# Shaping a nanobody against a Sinomicrobium copper chaperone

The target is a copper chaperone from Sinomicrobium, or possibly one domain of it. The binding site combines helical surface with adjoining loops, and the binder is a nanobody. All structures here are computer models, and all binding outcomes are predictions drawn from them.

Target sequence: MKKEIPAIVEIFRTDITDPVRADICALVLSRHFPHAGIDFDLEDTDHILRIEDSDIDPEGIISVLKSMGITGDLL

Starting nanobody: QVQLQESGGGLVQAGGSLRLSCAASGSDASLLFVTWYRQAPGKQREWVATMVLDNLTYYASSVEGRFTLSRDNAKNTVYLQMNSLKPEDTAVYYCNLFYKSKDYWGQGTQVTVSS

Predicted structure:
Amino acid sequence: MKKEIPAIVEIFRTDITDPVRADICALVLSRHFPHAGIDFDLEDTDHILRIEDSDIDPEGIISVLKSMGITGDLL
Amino acid sequence: QVQLQESGGGLVQAGGSLRLSCAASGSDASLLFVTWYRQAPGKQREWVATMVLDNLTYYASSVEGRFTLSRDNAKNTVYLQMNSLKPEDTAVYYCNLFYKSKDYWGQGTQVTVSS
Repeated sequence: MKKEIPAIVEIFRTDITDPVRADICALVLSRHFPHAGIDFDLEDTDHILRIEDSDIDPEGIISVLKSMGITGDLL
Repeated sequence: QVQLQESGGGLVQAGGSLRLSCAASGSDASLLFVTWYRQAPGKQREWVATMVLDNLTYYASSVEGRFTLSRDNAKNTVYLQMNSLKPEDTAVYYCNLFYKSKDYWGQGTQVTVSS
């Protein structure tokens, strides 16, 4: 049975252009935010990171990105 | 400017071991996102392993259990320990650093595994 969970979506611009780097970044983010849905759209010129969760801390997301040397901005 | 230098490649018999080094020099280079790739003749470049932060490591399934990443922060160097080498591991190995929105690559180091 599918559980109804209210979701918030936040969109970030990143400097990630490589699919391998995106996959690794998603794994690291999942360690910090284990319930989050994490998707990249690298075709977009902003190299979009999409986070979906019941609650999102945008500063926390940006801090994790920064610890990996990745630039992220909330859109 | 950041410069990367790979070393430690060579000729080794199957079952043997090699340790590759990726040393960073130049300005204020932090080795926070370092990836090893390899490319055999006539094949596309293949992801091998990635070290993120100081201690998070990820490996391609073909090398997991045989290859181990480590680092020496005093030398600003990341190592790829390659054990139980197989002829299929024969390739030029490249180190990549992602730093300040740019990719930095070394020139590569040849690994040849003979049977």

Residues are numbered sequentially along each chain, without an antibody numbering scheme. Each step mutates the parent sequence, meaning the best design so far, and is judged against it.

## CDR3 and the target's charged residues

Step 1 makes F98A in the binder's CDR3, where the phenylalanine rests against target D15 and R21. The variant's predicted interaction is far weaker than that of the parent sequence. No reliable binding pose emerges, probably because a methyl group cannot replace the broad ring beside the arginine.

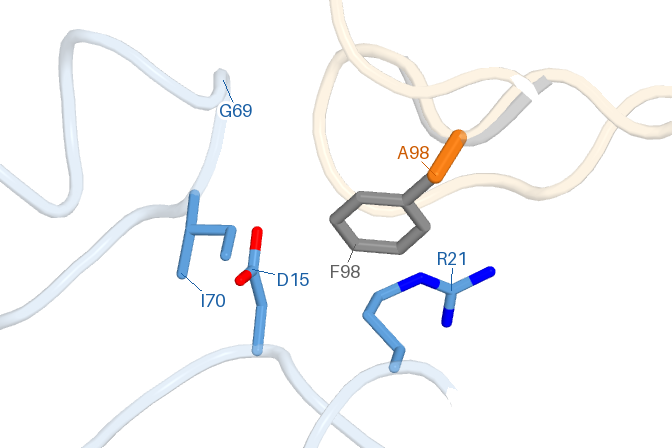
F98A overlaid on the parent pose near target D15, R21, G69 and I70, with the old side chain gray, the new one orange and target residues blue. Here and below, any dashes link polar atoms that lie close in one sampled model; the text goes by what most predictions agree on, which may be fewer bonds.

Step 2, D103R, replaces the CDR3 aspartate that forms a salt bridge with target R21. According to the model, binding decreases sharply. The complex becomes uncertain, as might be expected when an attractive charge pair turns into two neighboring positive charges.

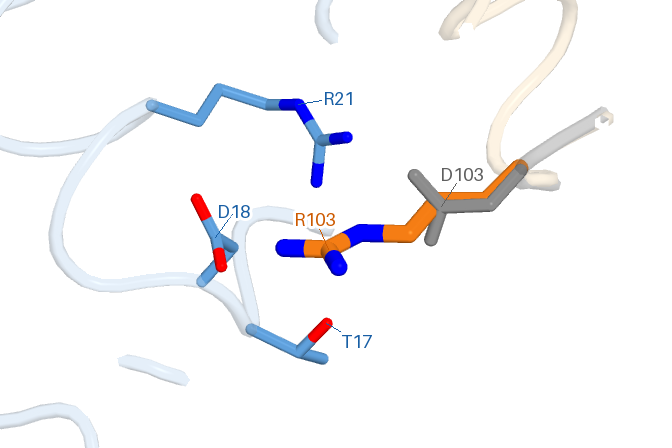
D103R overlaid on the parent pose near target T17, D18 and R21.

## CDR1 and CDR2 on the helical surface

Step 3 tests F33W+Y58F. Binder F33, in CDR1, lies against target R21, I24, M68 and I70, while Y58, in CDR2, covers target I24 and L27. The predicted result for binding is a loss relative to the parent sequence. Both new rings keep those contacts, and W33 also reaches target C25. The contacts do not explain the loss, and neither mutation can be singled out.

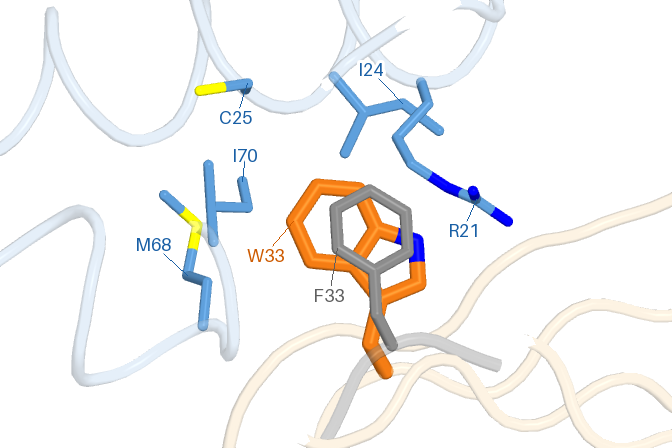
F33W among target R21, I24, C25, M68 and I70.

Step 4 tests S30R+Y58F, altering a CDR1 serine with no steady target contact and the tyrosine over target I24 and L27. The modeled interaction loses strength. R30 makes no lasting contact, and F58 adds target V28. Since this step and the previous one share Y58F, the tyrosine hydroxyl may matter, although its removal is never tested alone.

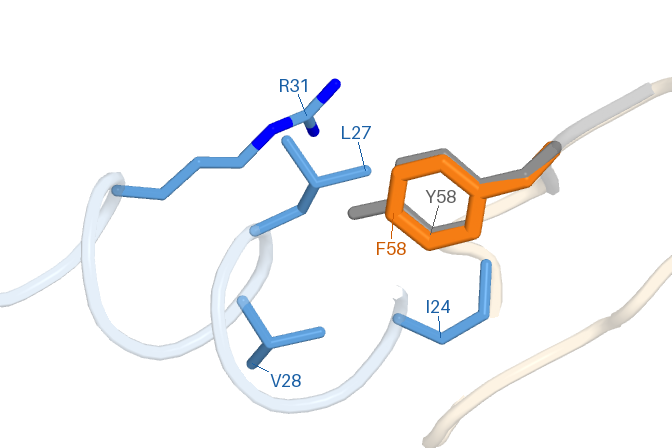
Y58F beside target I24, L27, V28 and R31.

Step 5, F33I+Y58S, replaces both aromatic side chains that touch target I24. According to the model, binding falls steeply. No dependable pose is found. Losing both rings plausibly leaves the hydrophobic surface poorly covered, but their separate effects are unresolved here.

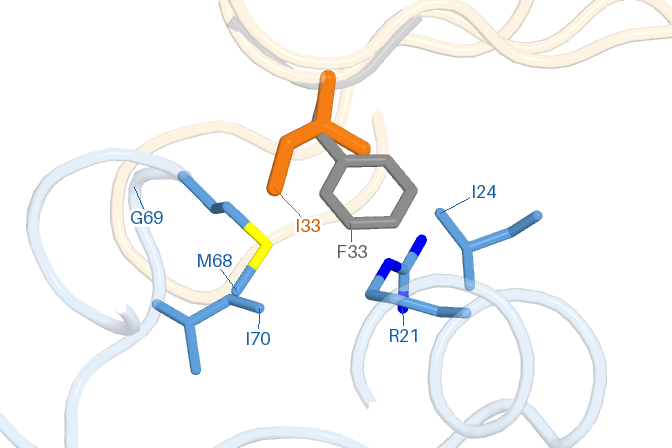
F33I overlaid on the parent pose near target R21, I24, M68, G69 and I70.

Step 6 makes Y58K alone, at the binder's contact with target I24 and L27. Predicted binding shows a loss against the parent sequence. The pose is uncertain. A flexible, charged lysine probably suits these nonpolar side chains less well than a ring, and target R31 nearby may repel it.

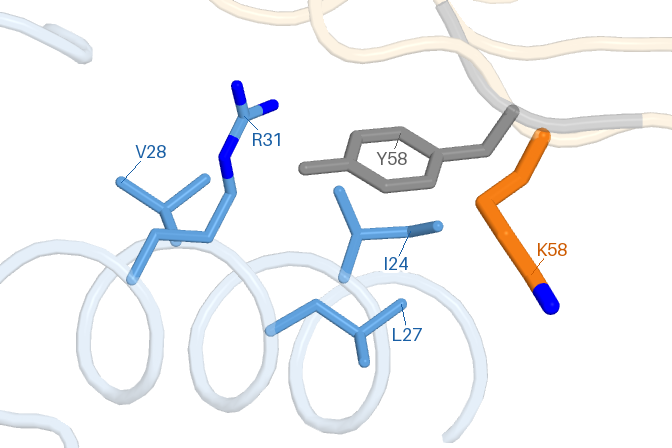
Y58K beside target I24, L27, V28 and R31.

Step 7, F33L, puts leucine in place of the ring nestled among target R21, I24, M68 and I70. The predicted interaction loses much of its strength. The model cannot place the binder reliably, suggesting that hydrophobicity alone is insufficient here.

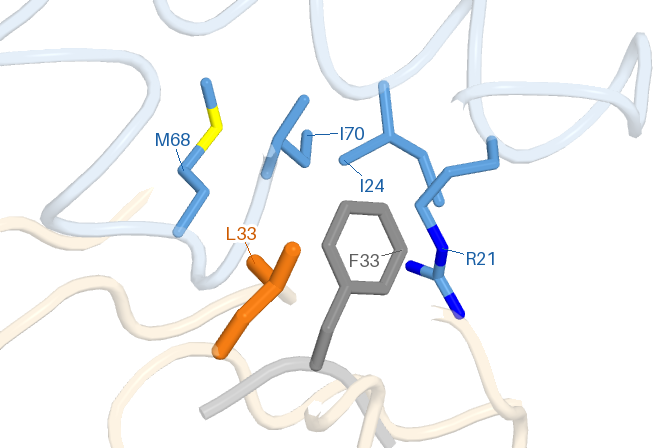
F33L among target R21, I24, M68 and I70.

Step 8 tries F33I alone at the same contact. According to the model, binding again decreases greatly, with no trustworthy pose. This mutation is therefore sufficient for a large loss like that in step 5. Both branched side chains probably lack the flat face that phenylalanine offers to target R21 and its nonpolar neighbors.

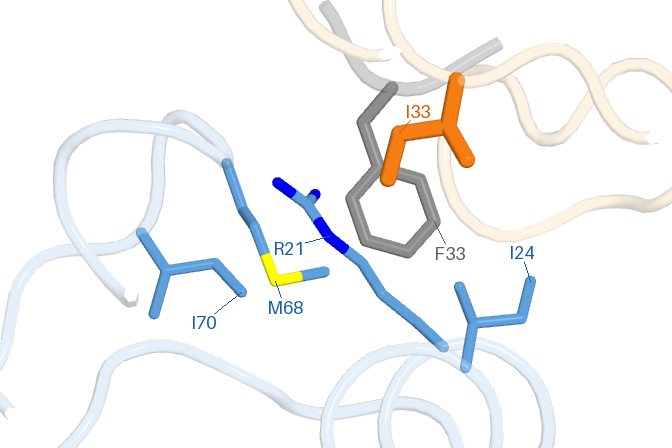
F33I among target R21, I24, M68 and I70.

## The rim of the site and the target's loops

Step 9, N96D, changes a CDR3 asparagine that only grazes target R21. The predicted result is a loss of binding, and the pose is unreliable. A negative charge near arginine might seem attractive, but binder D103 already pairs with it, and a second carboxylate may be costly to shield from water.

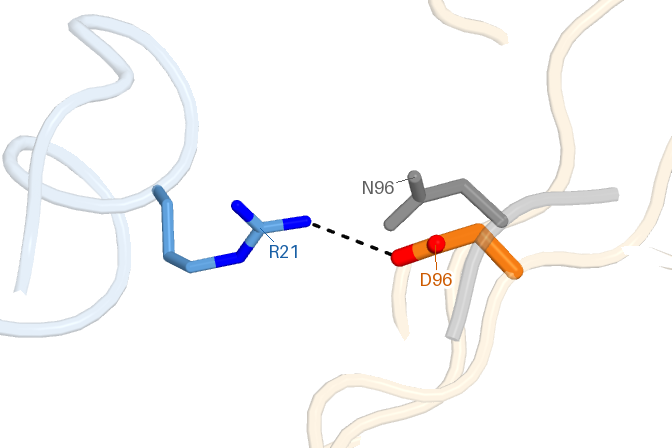
N96D near target R21.

Step 10 combines L56I+K100L. Binder L56 in CDR2 brushes target V28 and R31, while K100 in CDR3 has no consistent contact. The modeled interaction is much weaker than that of the parent sequence. No convincing pose remains. Such sparse original contacts do not explain the drop, which could stem from either mutation or both.

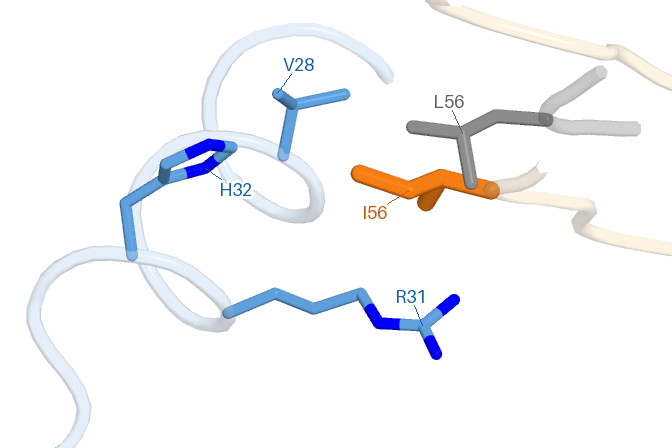
L56I near target V28, R31 and H32.

Step 11, F98W, changes the ring lying against target D15 and R21. According to the model, binding increases, and this variant becomes the parent sequence. W98 keeps both contacts and forms a hydrogen bond to the backbone of target G69, while binder S101 gains one to target T71. The indole probably helps by offering a broader face and an NH donor that phenylalanine lacks.

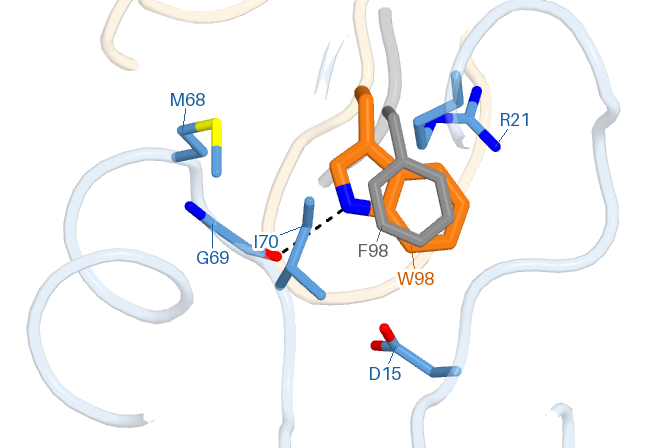
F98W beside target D15, R21, M68, G69 and I70.

Step 12 tests F33L+S101N. Binder F33 now touches target R21, I24 and M68, and S101 hydrogen bonds to target D15 and T71. Predicted binding suffers a large loss, and the pose becomes uncertain. F33L was already damaging alone, so this says little about asparagine at position 101.

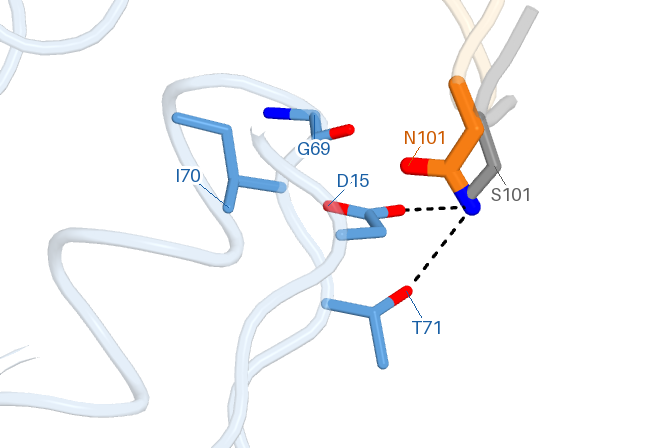
S101N near target D15, G69, I70 and T71.

Step 13, A29V, alters a CDR1 residue with no persistent target contact. The predicted interaction gains strength, and the mutation joins F98W in the parent sequence. V29 makes no steady contact either, but binder F33 regains target I70, while S101 loses its bond to target T71. The benefit is presumably indirect, perhaps through the shape of CDR1.

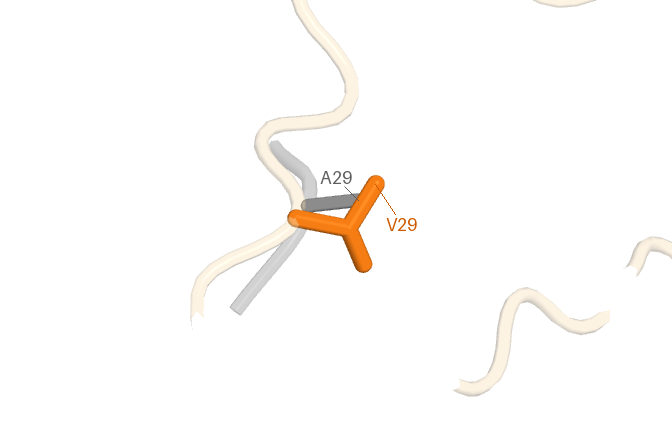
A29V, with no target residue close enough to be drawn.

Step 14 combines L53G+K102R. Binder L53 in CDR2 leans on target S67 and M68, whereas K102 in CDR3 has no stable contact. According to the model, binding increases, and both mutations enter the parent sequence. G53 only skims target S67, and R102 makes no lasting contact. Elsewhere, binder L32 now packs against target G69, L56 against target V28, and S101 against target D15. Removing the leucine may let the loops settle closer, although neither mutation can be credited separately.

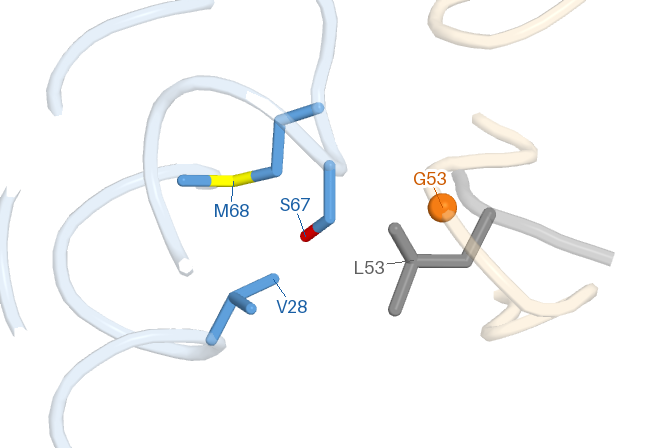
L53G near target V28, S67 and M68.

Step 15, W98Q, replaces the indole resting on target D15 and R21. The predicted result is a large loss of binding, with no reliable pose. Glutamine can also donate hydrogen bonds, so this outcome, together with F98A, suggests that the aromatic surface is the main requirement.

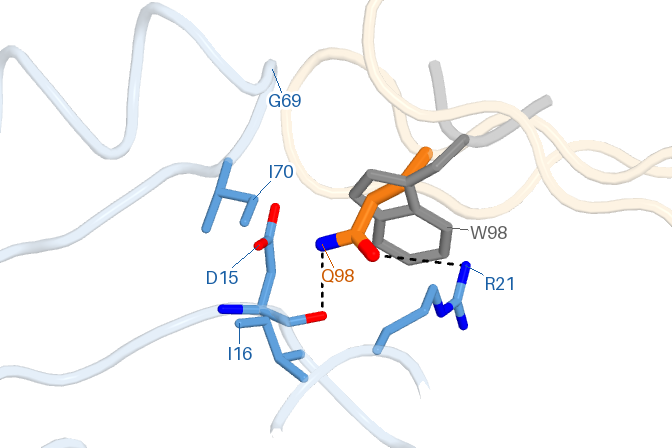
W98Q near target D15, I16, R21, G69 and I70.

Step 16 tests F33I+G53A, changing the ring among target R21, I24, M68 and I70 and the glycine at the edge of target S67. The modeled interaction weakens greatly, and its geometry is uncertain. F33I could account for this by itself, leaving the effect of G53A unknown.

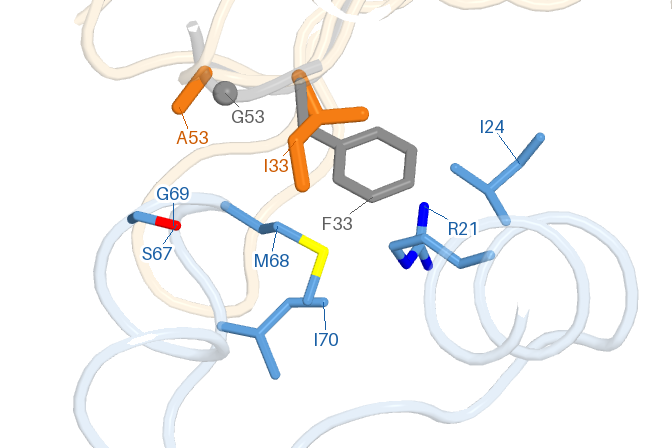
F33I+G53A overlaid on the parent pose near target R21, I24, S67, M68, G69 and I70.

## The interface as a whole

The best design comes from step 14 and carries A29V+L53G+F98W+K102R. It is predicted to bind far better than the starting nanobody, with a confidently modeled interface.

Final nanobody: QVQLQESGGGLVQAGGSLRLSCAASGSDVSLLFVTWYRQAPGKQREWVATMVGDNLTYYASSVEGRFTLSRDNAKNTVYLQMNSLKPEDTAVYYCNLWYKSRDYWGQGTQVTVSS

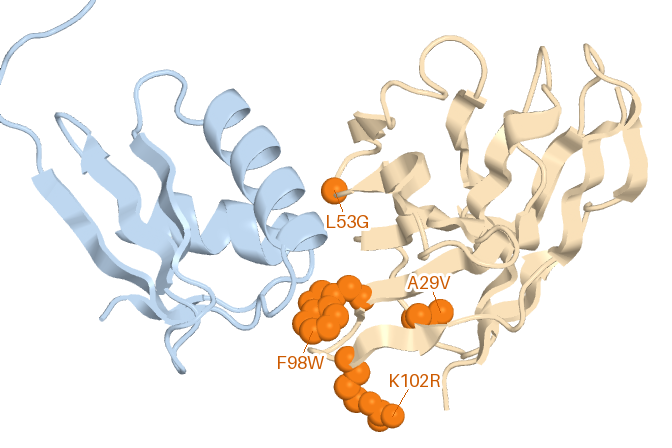
The final complex, with the target pale blue, the binder pale orange and side chains that differ from the start as orange spheres.

The predictions favor a binder that surrounds target R21 with two aromatic rings and a carboxylate: phenylalanine at 33, tryptophan at 98 and aspartate at 103. W98's bond to target G69 does not persist in the final model, which again points to the ring itself. Binder Y58 covers target I24, L27 and V28, supported by the packing of W47, T50, V52 and L56, while S101 hydrogen bonds to target D15. At the margins, the models prefer valine at 29 and the pairing of glycine at 53 with arginine at 102.

The predictions argue against nonaromatic side chains at binder positions 33 and 98, positive charge at 58 or 103, and an extra acid at 96. Even conservative changes deserve caution, since both combinations containing Y58F are predicted to bind less well despite keeping the contacts at that position.